Side-chain swaps in a nanobody designed against a Thiomonas DUF6471 protein

The target is a DUF6471 domain-containing protein from Thiomonas.

Target sequence: MLRNERNPGSADGRQAIDWEREARRIIKSLMVRHDCSAKRLSLLLELQGIEIESRALSNRINRGTFSFAFFLQIARCLNVDKVDVRAISRQ

Starting nanobody, numbered sequentially and not by an antibody scheme: QVQLQESGGGLVQAGGSLRLSCAASGNSSAIDDAGWYRQAPGKEREFVAAILNGTIANYADSVKGRFTISRDNAKNTVYLQMNSLKPEDTAVYYCASITTKYWGQGTQVTVSS

Here is the predicted structure of the unmutated complex.
Amino acid sequence: MLRNERNPGSADGRQAIDWEREARRIIKSLMVRHDCSAKRLSLLLELQGIEIESRALSNRINRGTFSFAFFLQIARCLNVDKVDVRAISRQ
Amino acid sequence: QVQLQESGGGLVQAGGSLRLSCAASGNSSAIDDAGWYRQAPGKEREFVAAILNGTIANYADSVKGRFTISRDNAKNTVYLQMNSLKPEDTAVYYCASITTKYWGQGTQVTVSS
Repeated sequence: MLRNERNPGSADGRQAIDWEREARRIIKSLMVRHDCSAKRLSLLLELQGIEIESRALSNRINRGTFSFAFFLQIARCLNVDKVDVRAISRQ
Repeated sequence: QVQLQESGGGLVQAGGSLRLSCAASGNSSAIDDAGWYRQAPGKEREFVAAILNGTIANYADSVKGRFTISRDNAKNTVYLQMNSLKPEDTAVYYCASITTKYWGQGTQVTVSS
């Protein structure tokens, strides 16, 4: 039994999407595109009045359970206008 | 050791423009993550603008749309273009290396009404 309890809908044999990993992947790809480390992103957030230490920021991003509001704050710091969500299942 | 030298300050009438320059010497990476802060008499120093990795620009809300930060890698210099200046922009402007918290000596900007 290699499948776990969190994906009971996988009983028909299809792989369920790991939405938390996909959320992490989107922010990580933006950070790579802008050569923006967690330390730099933490500094950008702090300059906009959002206090979070870089380690705590990295942990929140890595869990992939951050709010949409938090995502918007990050996108604003990186001057991102658009995110392509059609690619989620392909990566 | 990093040295940051500001220039371009002066007296200007409201509605006018100035361009501040910050030249870095010693360590060319000092302005990879650079910014501008300002301090008016009797007030605390406040954030104005930052440019991280030479590309990611962020601004205080009070200057957004009027000020533009940029970097010229060839001259190892960071600029602050200040347009539509207001009397409340009057302050000493400091260049800073954001990551190391190293500061220049400051340049005075005075905006007359």

All structures and outcomes below are computed, and none has been confirmed by experiment.

Variant 1. With glutamate in place of Asp33, one would expect the binder to hold the target far more weakly than the incumbent, the best design so far and at this point the starting sequence. Asp33 sits in the binder's CDR1, where it lies against the target's Arg40 and forms a salt bridge with it. Glutamate keeps the negative charge and adds a single methylene group, yet the variant cannot be placed on the target with confidence. Charge alone therefore seems insufficient here, and the distance from backbone to carboxylate probably matters too. Asp33 stays.

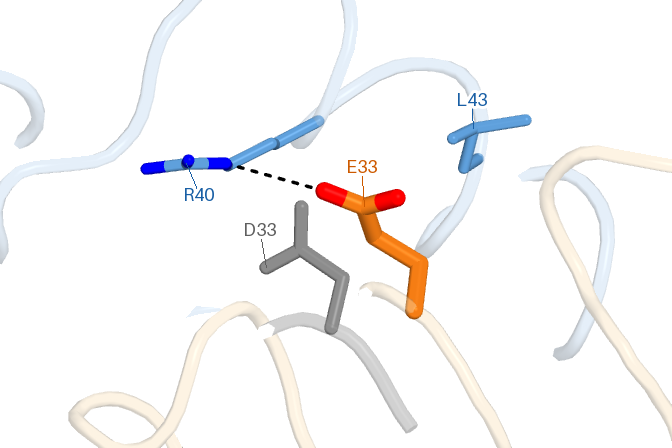
Glutamate in place of Asp33 near the target's Arg40 and Leu43, with the old side chain gray, the new one orange and target residues blue. The close-ups each come from a single predicted structure, whose polar contacts are dashed; the description keeps to bonds found in a majority of the models.

Variant 2. Glycine in place of Asn53 gives, by the model's reckoning, about as good a binder as the incumbent. Asn53, in CDR2, rests against the target's Asp35 and Arg40, whereas glycine has no side chain and only grazes Arg40. The asparagine contacts apparently contribute little, or their loss is offset by the backbone freedom that glycine allows. The incumbent is unchanged.

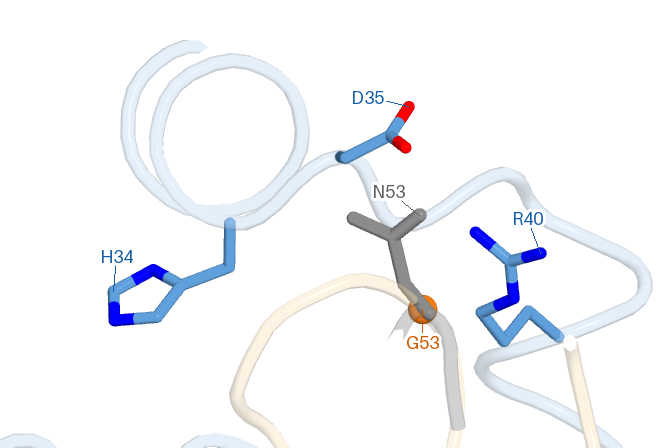
Glycine in place of Asn53, shown with the target's His34, Asp35 and Arg40.

Variant 3. With serine in place of Ile98, the predicted interaction with the target suffers. Ile98 belongs to CDR3 and makes a nonpolar contact with the target's Leu43. Serine is small and polar, a poor partner for a leucine, and the variant has no reliable modelled position on the target. A likely reading is that the binder needs a hydrophobic side chain here to cover Leu43. The swap is dropped.

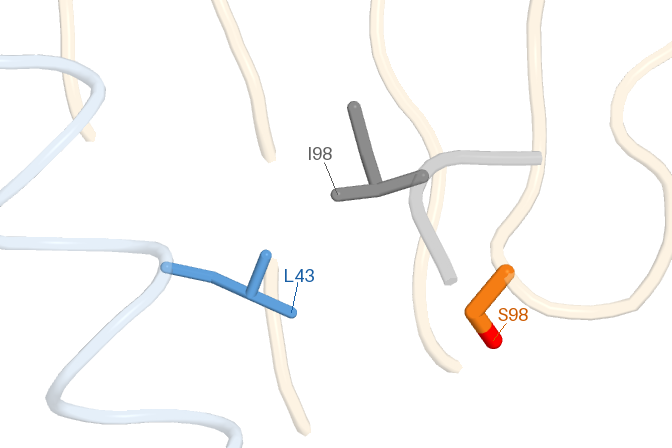
Serine in place of Ile98 beside the target's Leu43, with the variant overlaid on the earlier design's pose.

Variant 4. Carrying leucine in place of Asn53, the binder is predicted to bind far worse than the incumbent. Leucine is close to asparagine in size and shape but cannot form side-chain hydrogen bonds, and its arrival leaves the docking uncertain. Since glycine is tolerated, the lost asparagine contacts are an unlikely cause. More plausibly, a nonpolar group is ill suited to the space beside the target's charged Asp35 and Arg40. Asn53 is retained.

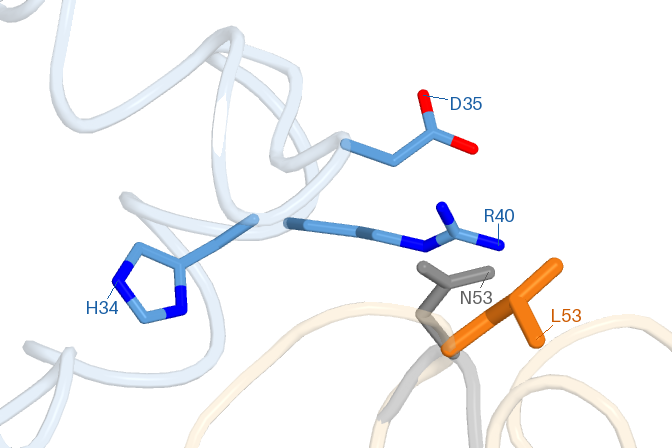
Leucine in place of Asn53, superimposed on the earlier design's pose, with the target's His34, Asp35 and Arg40.

Variant 5. With tryptophan in place of Asn53, one would expect weaker binding than the incumbent's. A large ring system replaces the small amide that met the target's Asp35 and Arg40, and again no dependable arrangement of the two proteins emerges. The result agrees with a dislike of bulky, mostly nonpolar groups at this polar spot. Size cannot be the whole explanation, because tryptophan costs less than the smaller leucine. The incumbent stands.

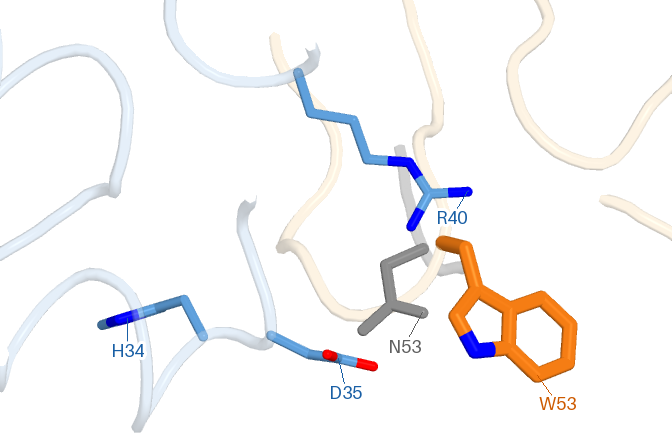
Tryptophan in place of Asn53, with His34, Asp35 and Arg40 of the target.

Variant 6. Glycine in place of Asn53 together with leucine in place of Ile56 gives, by the model's reckoning, a stronger binder than the incumbent. Gly53 again only skims the target's Arg40. Ile56, also in CDR2, lies on a largely hydrophobic patch formed by the target's His34, Cys36, Leu44 and Leu78, and Leu56 keeps all of these neighbors except His34. Because glycine alone made no clear difference, the gain probably comes from the leucine, although the two swaps may cooperate. No new contact accounts for it, but moving the side-chain branch one carbon away from the backbone may improve the fit. Both swaps pass into the new incumbent.

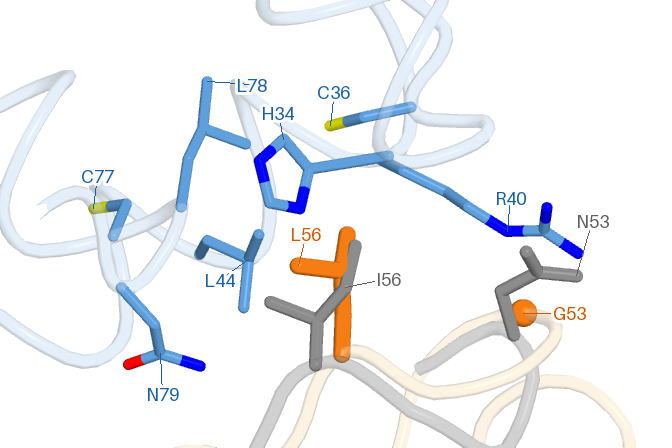
Leucine in place of Ile56 and glycine in place of Asn53, among the target's His34, Cys36, Arg40, Leu44, Cys77, Leu78 and Asn79.

Variant 7. With asparagine in place of Asp32 and alanine in place of Thr99, the predicted interaction is essentially unaffected. Asp32 in CDR1 makes only glancing contact with the target's Arg40, and Asn32 has no consistent partner. In CDR3, Thr99 and its replacement both just reach the target's Leu43. The two positions appear peripheral, and the charge on the binder's Asp32 seems dispensable despite the nearby arginine. Neither swap is carried forward.

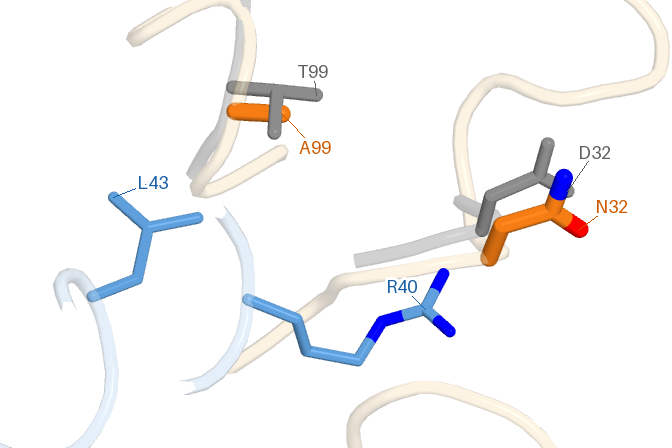
Asparagine in place of Asp32 and alanine in place of Thr99, shown with the target's Arg40 and Leu43.

Variant 8. Carrying glutamine in place of Ala50 and serine in place of Ala57, the binder is expected to bind worse than the incumbent. Both positions are in CDR2. Ala50 lightly touches the target's Leu47, and Ala57 hydrogen-bonds through its backbone to the target's Asn79. The variant's placement is too uncertain for new contacts to be read. A long polar glutamine facing a leucine is a plausible liability, whereas serine could in principle keep a backbone bond, but the two effects are not separated. Both swaps are discarded.

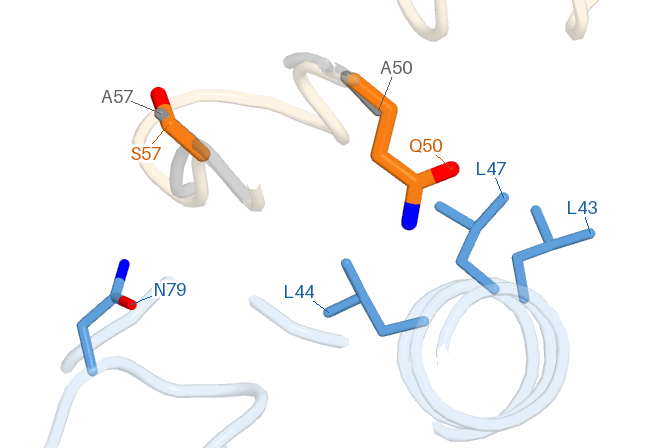
Glutamine in place of Ala50 and serine in place of Ala57, overlaid on the earlier design's pose, with the target's Leu43, Leu44, Leu47 and Asn79.

Variant 9. With threonine in place of Ala57 and phenylalanine in place of Ile98, one would expect the binder to hold the target more tightly than the incumbent does. The contact partners stay the same: Thr57 preserves the backbone hydrogen bond to the target's Asn79, and Phe98 takes over the contact with the target's Leu43. An aromatic ring offers the leucine a broader nonpolar face, which would fit the loss seen with serine at position 98. Threonine may also steady an extended backbone, so neither swap can be credited alone. The pair is kept and defines the new incumbent.

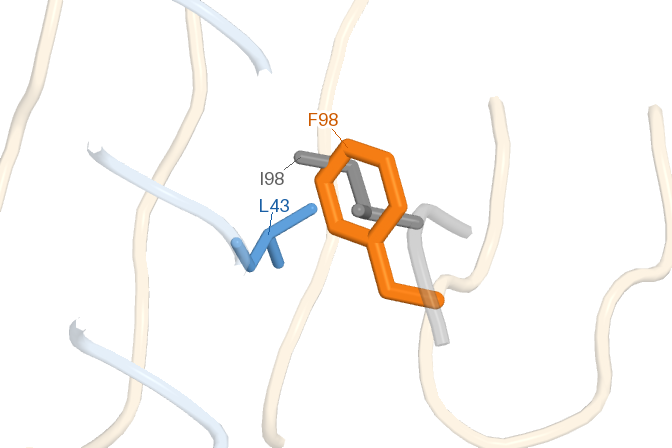
Phenylalanine in place of Ile98, next to the target's Leu43.

Variant 10. Tyrosine in place of Leu52 gives, by the model's reckoning, a much weaker binder than the incumbent. In the incumbent, this CDR2 leucine nestles among the target's Arg40, Leu43 and Leu44, all on one helix. With tyrosine, the model finds no convincing way to seat the binder. The space against the helix is probably too confined for a long, rigid ring tipped with a hydroxyl group. Leu52 remains.

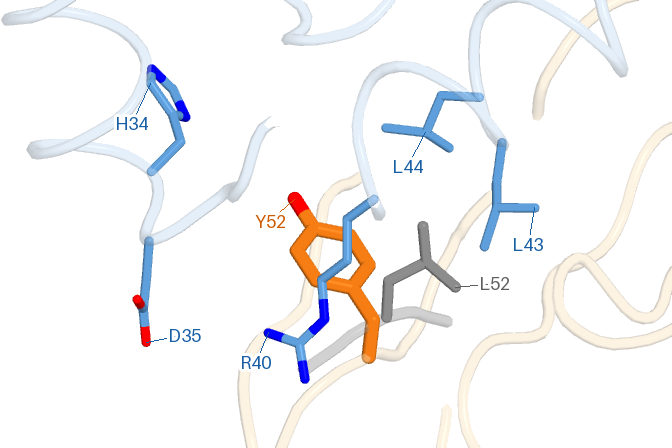
Tyrosine in place of Leu52, with the target's His34, Asp35, Arg40, Leu43 and Leu44.

Variant 11. With valine in place of Leu52, the predicted interaction benefits. Val52 still meets the target's Arg40 and Leu44 but gives up Leu43. Elsewhere, the binder's Leu56 gains contact with the target's His34 and its Phe98 reaches the target's Leu47, while a hydrogen bond from the binder's Asn58 to the target's Gln48 disappears. A shorter hydrophobic side chain may let the surrounding residues settle more closely, an interpretation that also fits the tyrosine result. Val52 joins the incumbent.

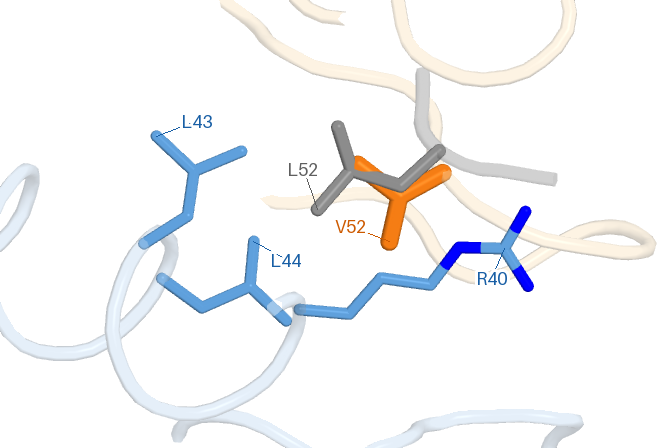
Valine in place of Leu52, beside Arg40, Leu43 and Leu44 of the target.

Variant 12. Carrying methionine in place of Ala50 and valine in place of Leu56, the binder is predicted to bind much worse than the incumbent. Ala50 sits at the fringe of the target's Leu47, while Leu56 covers the target's His34, Cys36, Leu44 and Leu78. The variant yields no trustworthy complex. Methionine may be too long for position 50, as glutamine may have been, and valine may be too short to fill the patch under position 56. Either or both could be responsible, and neither is adopted.

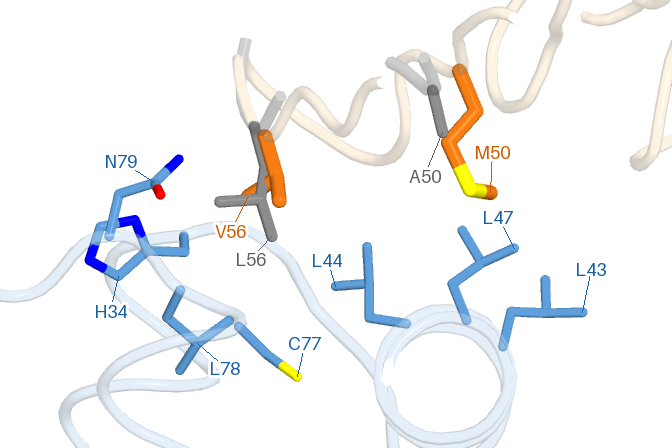
Methionine in place of Ala50 and valine in place of Leu56, with the target's His34, Leu43, Leu44, Leu47, Cys77, Leu78 and Asn79.

Variant 13. With serine in place of Asp33 and alanine in place of Gly54, one would expect a looser hold on the target than the incumbent's. Ser33 loses both the salt bridge and the close contact with the target's Arg40, and merely brushes the target's Leu43. In CDR2, Gly54 has a faint contact with the target's Asp35, and Ala54 has no lasting one. The binder's Val52 picks up Leu43, evidently without making up the difference. The missing salt bridge is the likeliest cause, though a share for alanine cannot be excluded. The incumbent is retained.

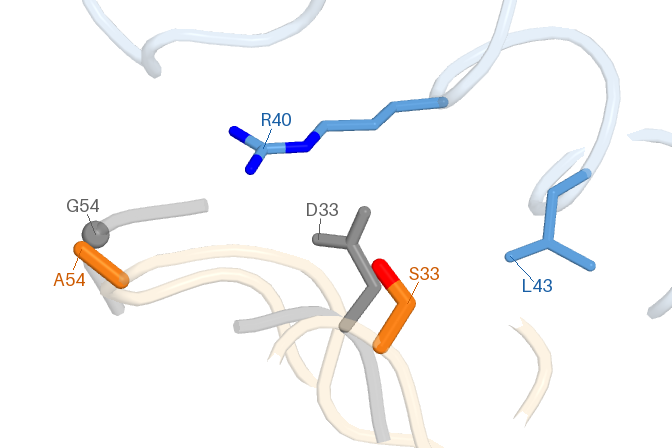
Serine in place of Asp33 and alanine in place of Gly54, shown with the target's Arg40 and Leu43.

Variant 14. Valine in place of Ala50 gives, by the model's reckoning, a stronger binder than the incumbent. Where alanine hardly reaches the target's Leu47, valine sits firmly against it, although the binder's Phe98 loses its own contact with that leucine. Two added methyl groups appear to fill a small hydrophobic gap. The variants containing glutamine or methionine here are consistent with a need for something compact, but each also carried a second swap. The Val50 variant becomes the incumbent.

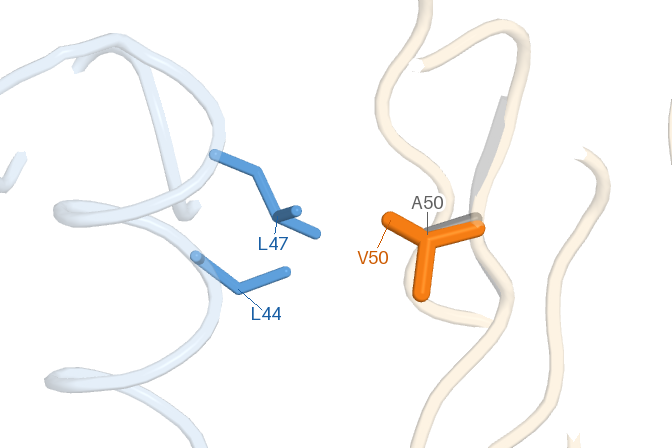
Valine in place of Ala50, with the target's Leu44 and Leu47.

Variant 15. With asparagine in place of Asp33, the predicted interaction suffers. Asn33 forms a hydrogen bond to the target's Arg40 instead of the salt bridge, and the binder's Leu56 loses touch with the target's His34. Asparagine has nearly the shape of aspartate but no charge, so this single swap suggests that a neutral hydrogen bond cannot replace the ion pair. Taken with the glutamate result, it points to a need for both the charge and the short reach. Asp33 is kept.

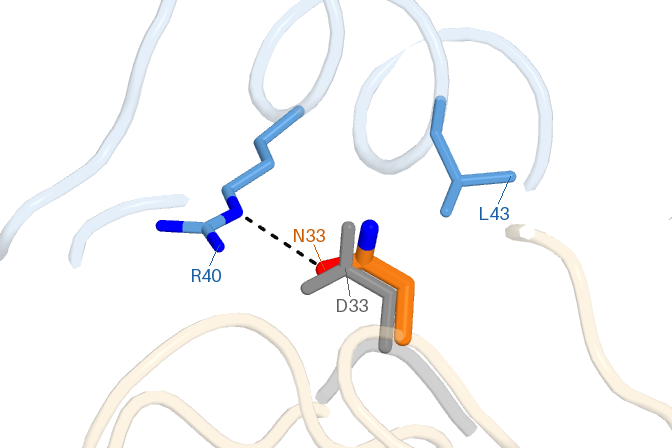
Asparagine in place of Asp33, near Arg40 and Leu43 of the target.

Variant 16. Carrying valine in place of Asp33 and leucine in place of Gly54, the binder is expected to bind far worse than the incumbent. Val33 leans on the target's Leu43 instead of Arg40, and Leu54 finds no stable partner. The rest of the interface shifts. The binder's Asp32 takes up a salt bridge to the target's Arg40, its Asn58 hydrogen-bonds to the target's Asn79, and its Phe98 regains the target's Leu47. Meanwhile the binder's Phe47, Leu56 and Asn58 lose contact with the target's Leu47, His34 and Leu44, respectively. The substitute salt bridge does not rescue the variant, perhaps because it comes with disturbed packing, though the two swaps cannot be judged separately. Both are set aside.

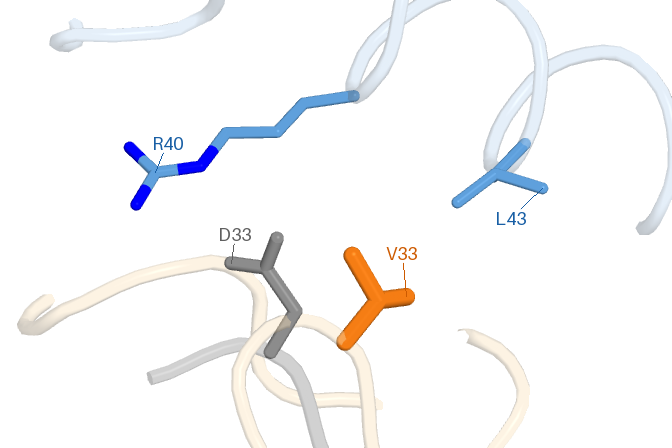
Valine in place of Asp33, with the target's Arg40 and Leu43.

Variant 17. With tyrosine in place of Asp33 and leucine in place of Gly53, one would expect much weaker binding than the incumbent's. Tyrosine removes the carboxylate that pairs with the target's Arg40, and leucine adds nonpolar bulk where glycine just grazes the target's Asp35 and Arg40. How the variant would dock is unresolved. Leucine at position 53 was already costly alone, as was losing the charge at position 33, so both swaps probably contribute. The incumbent does not change.

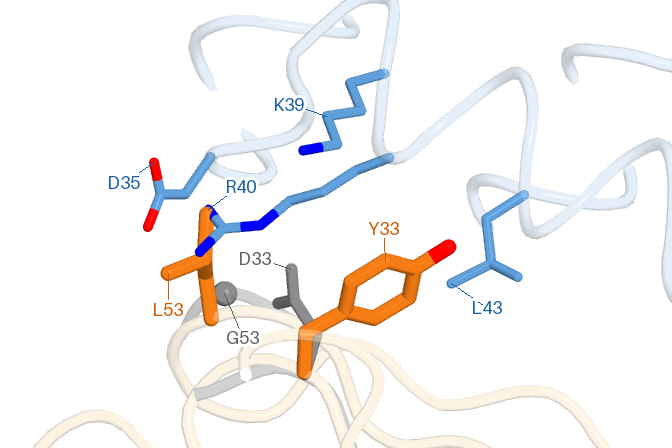
Tyrosine in place of Asp33 and leucine in place of Gly53, superimposed on the earlier design's pose, with the target's Asp35, Lys39, Arg40 and Leu43.

Variant 18. Serine in place of Gly53 and arginine in place of Gly54 give, by the model's reckoning, a binder roughly equal to the incumbent. Ser53 hydrogen-bonds to the backbone of the target's His34 and lies against the target's Asp35. Arg54 makes no persistent contact, despite that nearby acid, and the binder's Leu56 loses its contact with His34. The gains and losses may simply cancel. Position 53 appears to accept a small polar residue, and position 54 seems not to require glycine. The swaps are not carried forward.

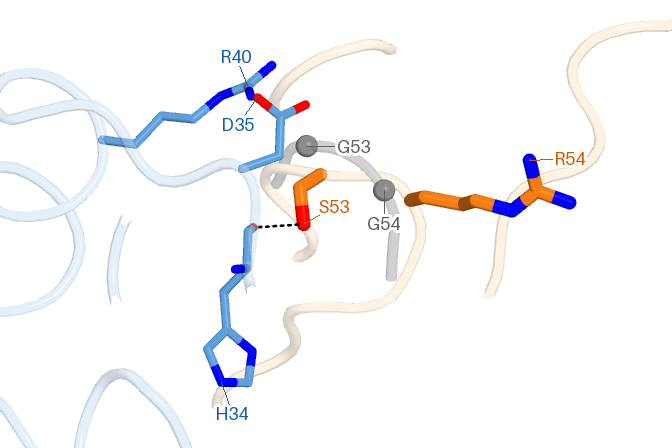
Serine in place of Gly53 and arginine in place of Gly54, shown with the target's His34, Asp35 and Arg40.

The best design overall is variant 14, which differs from the start by Val50, Val52, Gly53, Leu56, Thr57 and Phe98. It is predicted to bind far better than the starting nanobody, and its modelled interface is of moderate confidence.

Final sequence: QVQLQESGGGLVQAGGSLRLSCAASGNSSAIDDAGWYRQAPGKEREFVAVIVGGTLTNYADSVKGRFTISRDNAKNTVYLQMNSLKPEDTAVYYCASFTTKYWGQGTQVTVSS

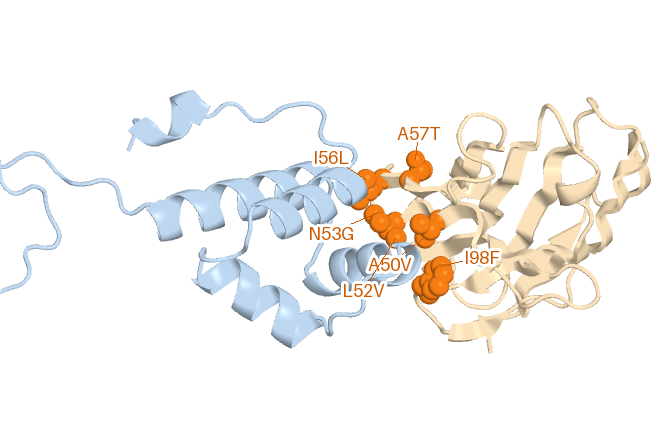
The whole final complex, with the target pale blue, the binder pale orange and the side chains that differ from the start as orange spheres.

Against this target, the predictions favor closely fitted hydrophobic side chains, supported by a salt bridge to Arg40. On the binder, that means aspartate at position 33, compact valines at 50 and 52, and leucine at 56. Val50 joins the framework residue Phe47 on the target's Leu47, Val52 meets the target's Arg40 and Leu44, and Leu56 covers the target's His34, Cys36, Leu44 and Leu78. Position 98 calls for a sizeable nonpolar group over the target's Leu43, with phenylalanine favored in combination with Thr57. The final model also has hydrogen bonds from the binder's Thr57 backbone to the target's Asn79 and from its Asn58 to the backbone of the target's Cys77, plus a salt bridge from the framework Asp61 to the target's Arg76. Positions 58 and 61 were never varied, so their importance is untested.

The predictions disfavor every replacement tried for the binder's Asp33, even glutamate and asparagine, as well as tyrosine at 52 and serine at 98. Position 53 is best left as glycine or a small polar residue, avoiding leucine and tryptophan. Long side chains at 50 and valine at 56 are suspect, though only on the evidence of paired swaps, while the binder's positions 32, 54 and 99 show no predicted gain from the changes tried.